Interviewer: The target is a bacterial phosphoesterase, or possibly one domain of it: MSYRIVVVSDSHGNLHALRRIVEHEYPFDMLIHCGDGVGDLFHAGIPLEAVVVRVPGNVDMGRVTDMEQVVFHDVGDRRIMVTHGDLFRLHQGYEDILREGRKSAADFIFFGHTHKKFLLPGKPLLFNPGPVSSGVYGLVTIDGEWRFEHRRLEEGQ

The starting design is a 67-residue minibinder: QPYYNLPLILEAVKHEDLSLEELQEILAHLEKGLARAEANPKSTAKFRAAIRETIDLAKEKIAEKEQ

Folding the sequences together gives this model.
Amino acid sequence: MSYRIVVVSDSHGNLHALRRIVEHEYPFDMLIHCGDGVGDLFHAGIPLEAVVVRVPGNVDMGRVTDMEQVVFHDVGDRRIMVTHGDLFRLHQGYEDILREGRKSAADFIFFGHTHKKFLLPGKPLLFNPGPVSSGVYGLVTIDGEWRFEHRRLEEGQ
Amino acid sequence: QPYYNLPLILEAVKHEDLSLEELQEILAHLEKGLARAEANPKSTAKFRAAIRETIDLAKEKIAEKEQ
Repeated sequence: MSYRIVVVSDSHGNLHALRRIVEHEYPFDMLIHCGDGVGDLFHAGIPLEAVVVRVPGNVDMGRVTDMEQVVFHDVGDRRIMVTHGDLFRLHQGYEDILREGRKSAADFIFFGHTHKKFLLPGKPLLFNPGPVSSGVYGLVTIDGEWRFEHRRLEEGQ
Repeated sequence: QPYYNLPLILEAVKHEDLSLEELQEILAHLEKGLARAEANPKSTAKFRAAIRETIDLAKEKIAEKEQ
């Protein structure tokens, strides 16, 4: 049985899309929310047994005074870094976010903020699932290897 | 810090002033989760008991708001 991680970001109050993603991908082991709508998770119907990793985005500031803006978590023998991305000058490229990931020995960086799907292979690998508000998300499947996919909610979902 | 979802829900029900609508959403989700756990041969008795505890507390809070 593979380990399955649902990766979402920038949900911006689109609870319908978020609930549809969670139902469609059930069962899964972990959900990562890369910010801008972390409060939406309360209403998403996330499986009770799932691990949740979340970070605040810019629109979350008034709700999350003590939430870590950069989170590291070990999954098996790999380390993930989760952040919204607003701290790292993403409009100027990825050097800053990559430097931060390498400093902490991250294998994978999950981020949001840009509202753009993105995958850049490397160590660390960069992954942006795209915005839930536009019906896009990520799925990471671990079955000996880590496989990264961008997915979209189908019409009529 | 990563979280298991069920303990996060339990803490919210215990300590936050949740609306009746929010509590009803949580209860429906918990009941669906319990049914799934009871059907799953790999779920533990400890996990199922934790779900039931959370259901009981949510029902208590709903009753309080309906008075």

Where does it sit?

Designer: Its N-terminus runs beside the target's V51–V53 strand, while its helices cover the G45–A50 loop and neighboring F42 and H43. Every structure and binding outcome here is computed, not measured. Each mutant is compared with the reference, the best design so far.

Interviewer: Binder E21 has no steady target contact, and I26 rests against target F42, both from helix 2. Are E21→A and I26→L bad news for binding?

Designer: No, the prediction is far better, and this becomes the reference. A21 makes no steady contact and L26 still meets F42. Leucine may fit better, and both new residues favor helices, but the contacts don't explain the gain.

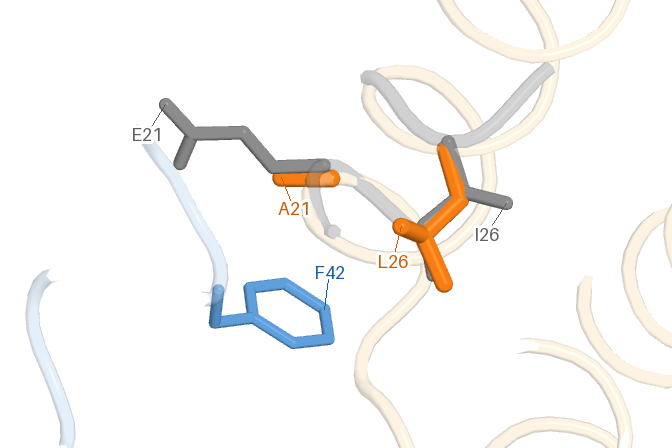
I26→L and E21→A with target F42, showing old side chains in gray, new ones in orange and target residues in blue. Throughout, dashed lines are the polar contacts of just the one model drawn; the text goes by what most predictions agree on, which may be fewer bonds.

Interviewer: Also in helix 2, G33 grazes target L48, while R36 forms a salt bridge with target E23 and lies against Y26. Would G33→I with R36→V hurt?

Designer: Yes, it's predicted to hurt badly. No reliable pose emerges. Isoleucine may crowd the target's loop, and valine cannot form the salt bridge.

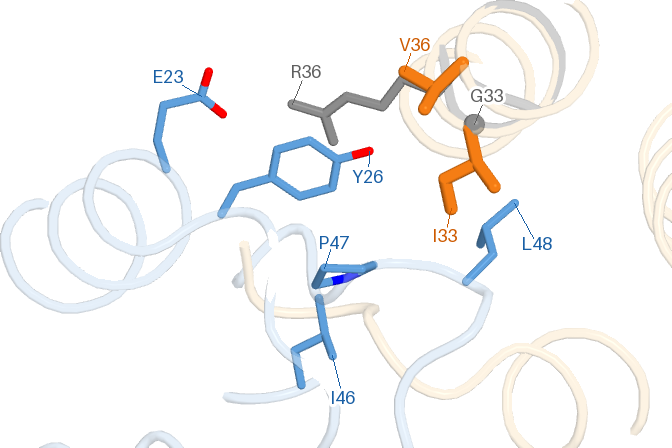
R36→V and G33→I, overlaid on the earlier pose, with target E23, Y26 and L48.

Interviewer: Binder Y3 makes a backbone hydrogen bond with target V52. What is expected from Y3→F plus R36→Q, at that salt-bridging arginine?

Designer: Likely impaired relative to the reference. F3 keeps the bond and binder L8 gains target V52, but Q36 only brushes Y26. Both R36 and binder K32 lose their bridges to E23, a plausible cause.

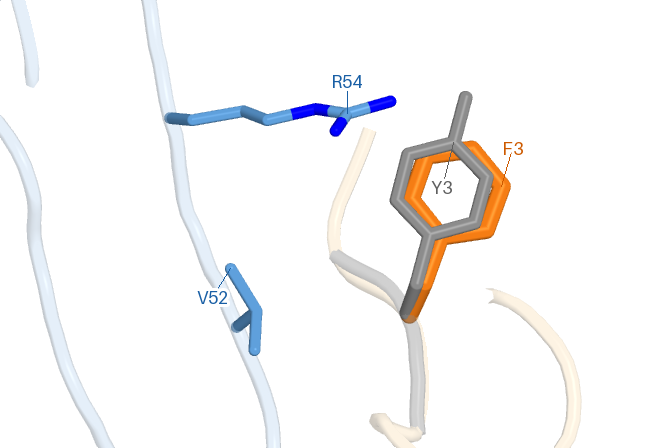
Y3→F beside target V52 and R54.

Interviewer: L6, in helix 1, meets target L48 through both packing and a backbone hydrogen bond. Is L6→R bad news alongside G33→Q, also near L48?

Designer: Yes, the prediction is much worse, with no dependable pose. Both put long polar side chains beside a hydrophobic residue, so either could be responsible.

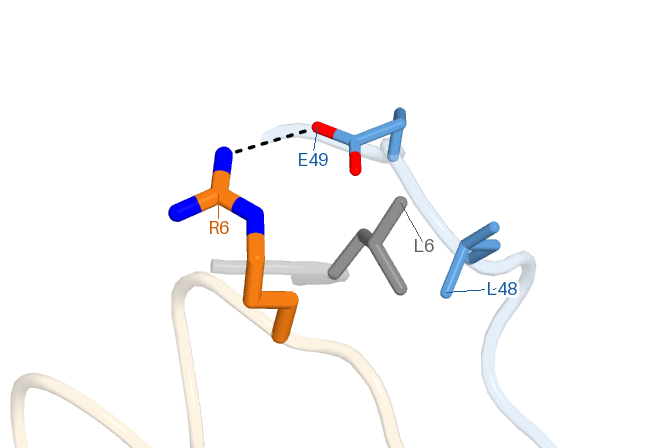
L6→R near target L48 and E49.

Interviewer: Y4, in the N-terminal loop, leans on target V51. Would Y4→K hurt, with R36→A at the E23 and Y26 contact?

Designer: Yes, heavily, by prediction. K4 merely skims target L48 through V51, A36 has no steady partner, and K32 again loses its salt bridge. Weakening two separate patches probably adds up.

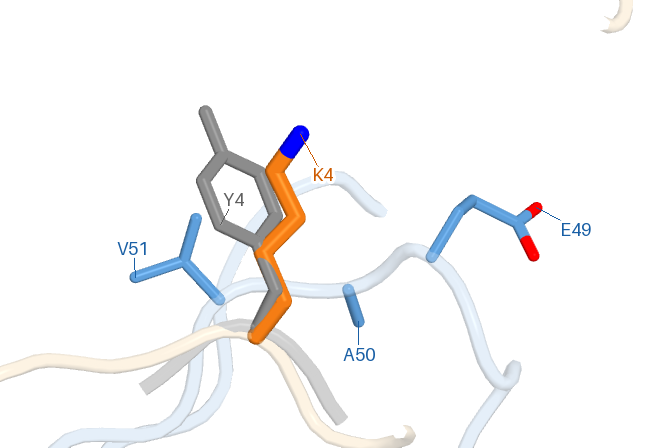
Y4→K beside target E49, A50 and V51.

Interviewer: H29, in helix 2, touches target G45 and hydrogen-bonds to the I46 backbone. What is the outlook for H29→Y with G33→A, one turn along?

Designer: Likely severely impaired, and the pose becomes uncertain. Tyrosine may be too long to preserve that bond, and even alanine may crowd position 33.

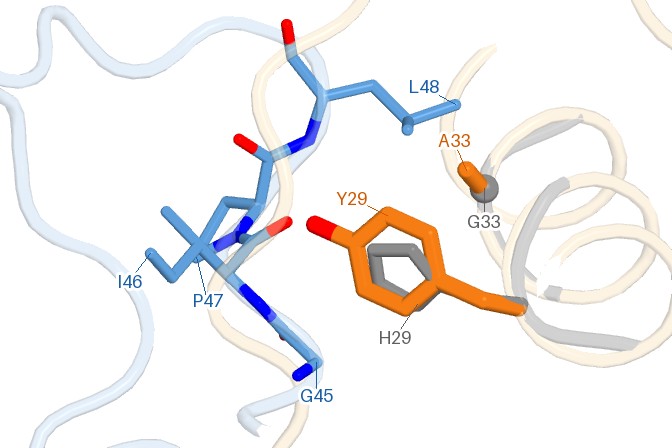
H29→Y and G33→A, overlaid on the earlier pose, with target G45 through L48.

Interviewer: Loop residue L18 touches target F42, and helix 3's F47 covers target L48 and E49. Are L18→M and F47→K bad news?

Designer: Yes, predicted binding falls sharply. The binder shifts, leaving M18 barely reaching target R63 and K47 without steady contact. Binder E16 gains a salt bridge to R63, but E25 loses its hydrogen bond to target H43. Removing the aromatic cover from L48 may unseat the binder.

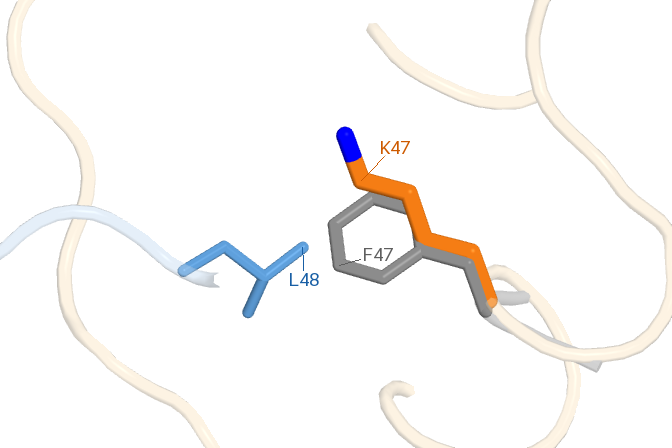
F47→K near target L48, with the old binder overlaid on the new pose.

Interviewer: Would Y3→G, at the backbone bond to target V52, hurt together with G33→A, beside target L48?

Designer: Yes, greatly, in the model, which finds no convincing pose. Glycine could loosen the N-terminus. Still, every mutant replacing G33 has lost its pose, suggesting little room there, though none changes it alone.

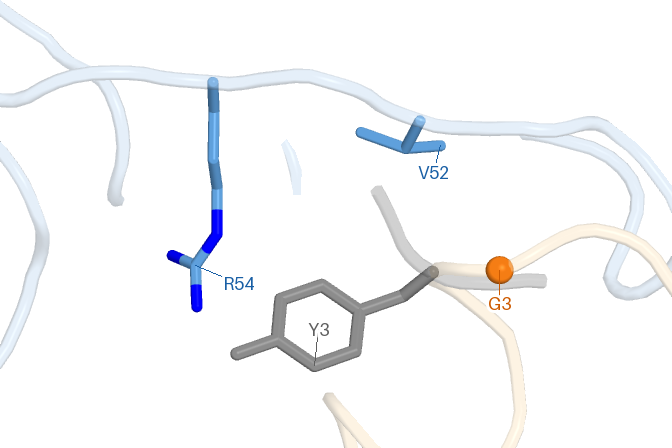
Y3→G beside target V52 and R54.

Interviewer: Y3 and Y4 meet target V52 and V51, respectively. What is expected from Y3→K with Y4→T?

Designer: Likely improved, so both join A21 and L26 in the reference. K3 keeps the backbone bond, and T4 nestles against target E49, A50 and V51. Binder N5 trades a hydrogen bond to target P47 for a backbone bond to L48, and binder L8 gains V52. Threonine favors extended backbones, which may help, though its share isn't isolated.

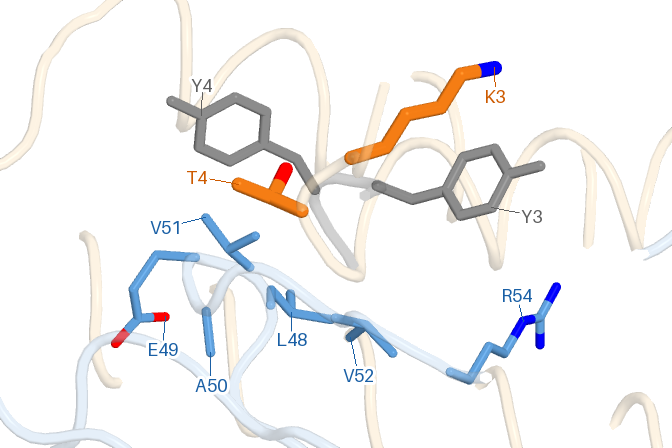
Y4→T and Y3→K along target L48 through V52, with R54.

Interviewer: R36 now just rests on target Y26, and F47 still covers target L48 and E49. Are R36→V and F47→L bad news?

Designer: Yes, the prediction is worse. V36 has no steady contact, and L47 retains only E49. The shorter side chains apparently can't reach as far. Since this pose survives with V36, suspicion for the earlier collapse leans toward G33→I.

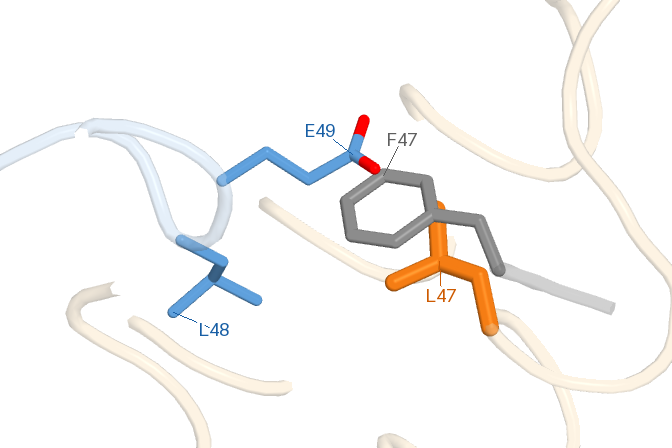
F47→L beside target L48 and E49.

Interviewer: Helix 2's E25 makes a salt bridge with target R19 and a hydrogen bond with H43, while helix 3's I51 contacts target L48. Would E25→Y with I51→F hurt?

Designer: Yes, a large loss is predicted. Y25 spreads over target R19 and H43 through G45 but makes neither polar bond. F51 still meets L48, whereas binder L6 stops packing there and R36 leaves Y26. Added bulk seems a poor substitute for the charge pair.

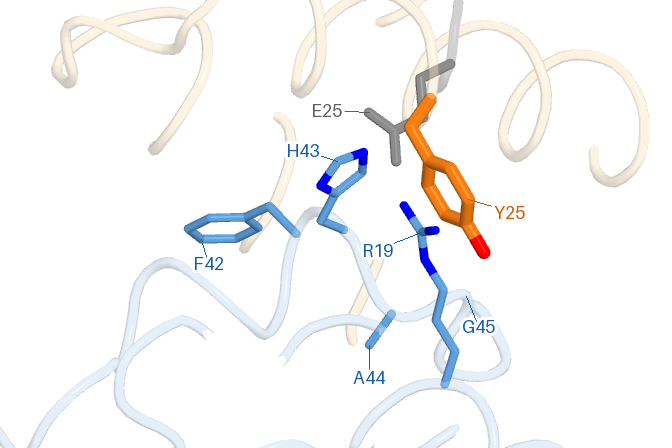
E25→Y with target R19 and F42 through G45.

Interviewer: T4 lies along target E49 through V51, and L6 holds target L48. How should T4→L with L6→Y fare?

Designer: Likely far below the reference. Y6 preserves leucine's contacts, but L4 hardly touches its neighbors. N5 reverts to bonding target P47 instead of L48, and L8 loses V52. That undoes the rearrangement seen with threonine, hinting that position 4 helps seat this segment.

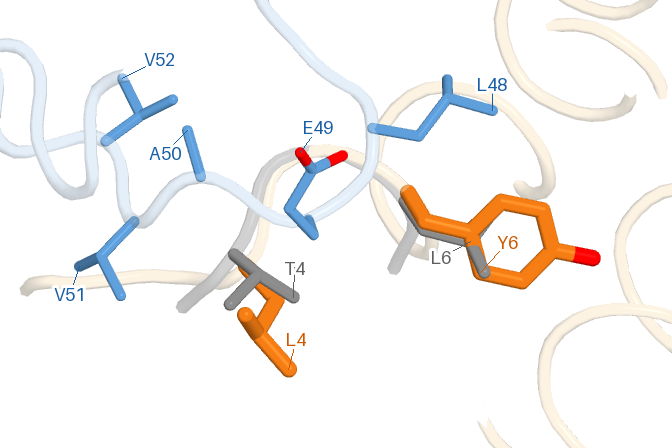
T4→L and L6→Y along target L48 through V52.

Interviewer: Near the N-terminus, P2 contacts target V53 and H73, and helix 1's L8 contacts V52. Are P2→A and L8→F bad news?

Designer: Yes, binding is predicted to weaken. A2 keeps only H73, and F8 just grazes V52 and R54. Both probably fit the strand less snugly.

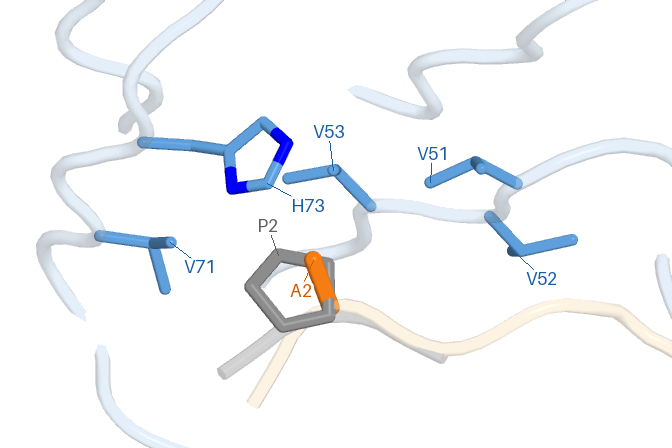
P2→A near target V51 through V53, V71 and H73.

Interviewer: N5, starting helix 1, packs among target I46, L48 and V52. Like H29, it hydrogen-bonds to the I46 backbone. Would N5→L with H29→I hurt?

Designer: Yes, markedly, as modelled. L5 keeps the packing and its backbone bonds to target L48 and A50, and adds F42, while I29 scarcely touches anything. Neither side chain can hydrogen-bond to I46, which likely leaves that backbone without polar partners.

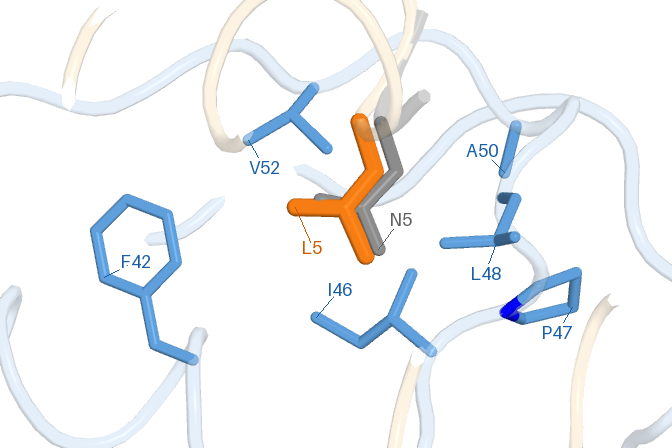
N5→L among target F42, I46, L48, A50 and V52.

Interviewer: Helix 1's I9 brushes target L48, and helix 2's E22 rests on target F42. What is expected from I9→V with E22→V?

Designer: Likely comparable, so the reference stays. Both valines preserve those contacts, and binder A12 also reaches F42. Position 22 apparently needs no charge.

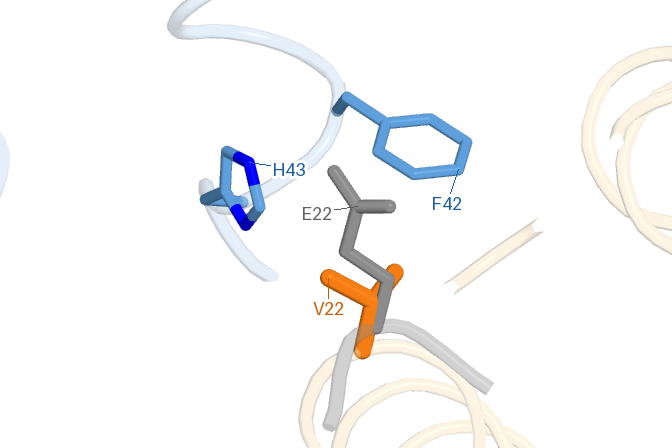
E22→V beside target F42 and H43.

Interviewer: E25 bonds to target R19 and H43, and F47 covers target L48 and E49. Are E25→V and F47→W bad news?

Designer: Yes, they are predicted to bind less well. W47 keeps both contacts, while V25 has no steady partner. Losing glutamate's polar bonds is the likelier cause, as with tyrosine there.

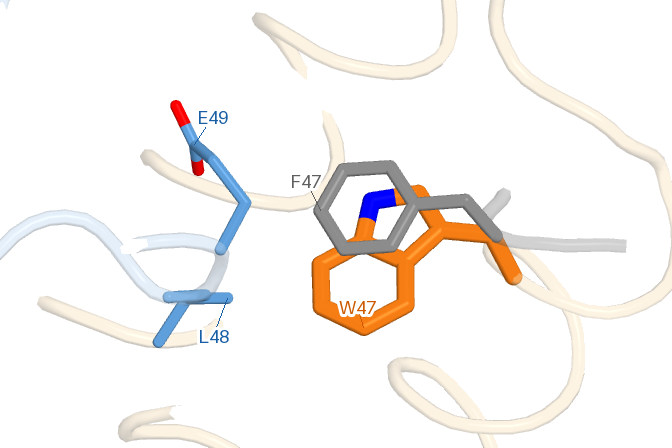
F47→W beside target L48 and E49.

Interviewer: P2 sits on target V53 and H73, and I51 on target L48. Would P2→I with I51→R hurt?

Designer: Yes, the predicted drop is steep, with no trustworthy pose. Arginine brings charge into a hydrophobic cluster, and losing proline may loosen the N-terminus.

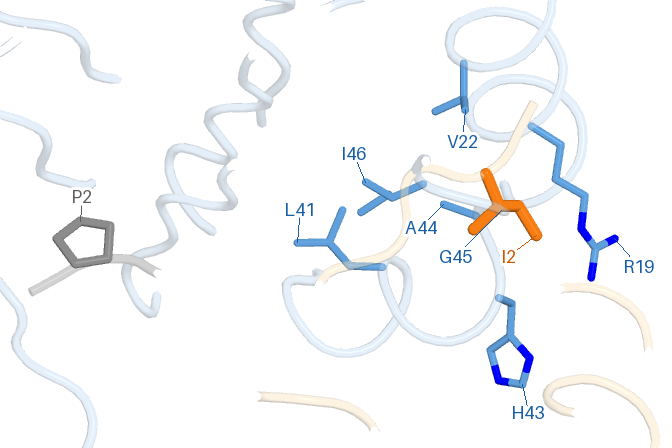
P2→I, overlaid on the earlier pose, with target residues including R19, H43 and I46.

Interviewer: In helix 2, E22 touches target F42, and E31 has no steady target contact. What is the outlook for E22→D with E31→Q?

Designer: Likely comparable to the reference, which is retained. D22 still meets F42 and Q31 stays off the interface, so both positions seem tolerant of these changes.

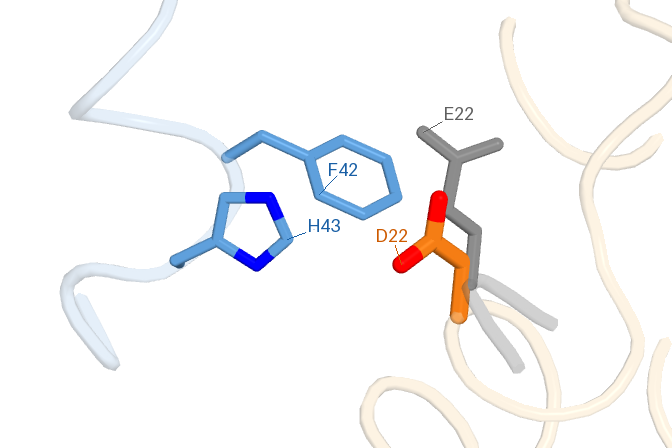
E22→D beside target F42 and H43.

Interviewer: Which design comes out on top?

Designer: The one carrying Y3→K, Y4→T, E21→A and I26→L, predicted to bind far better than the start, with a confidently modelled interface: QPKTNLPLILEAVKHEDLSLAELQELLAHLEKGLARAEANPKSTAKFRAAIRETIDLAKEKIAEKEQ

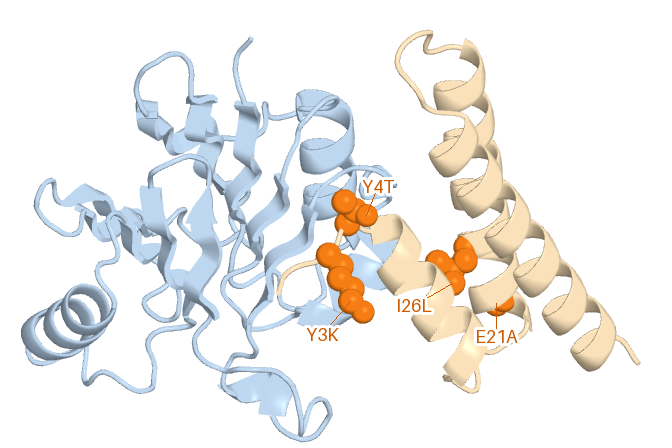
The final complex, with the target pale blue, the binder pale orange and side chains that differ from the start as orange spheres.

Interviewer: What does this target want from a binder?

Designer: The predictions favor an N-terminus fitted closely along the target's strand, with P2 against V53 and H73, a backbone bond from position 3 to V52, a compact threonine at 4 and leucine at 8. Target L48 prefers hydrophobic company from binder L6, L30, F47 and I51, with glycine leaving room at 33. Target F42 is covered by binder L18, L26 and the more forgiving position 22.

They also favor polar partners: binder N5 and H29 for the target's I46 backbone, and E25 for target R19 and H43. The long R36 reaches target Y26. The changes to avoid are enlarging G33, shortening R36, putting positive charge against L48 and trading those polar bonds for hydrophobic bulk. Because mutations come in pairs, each single-position preference remains an inference.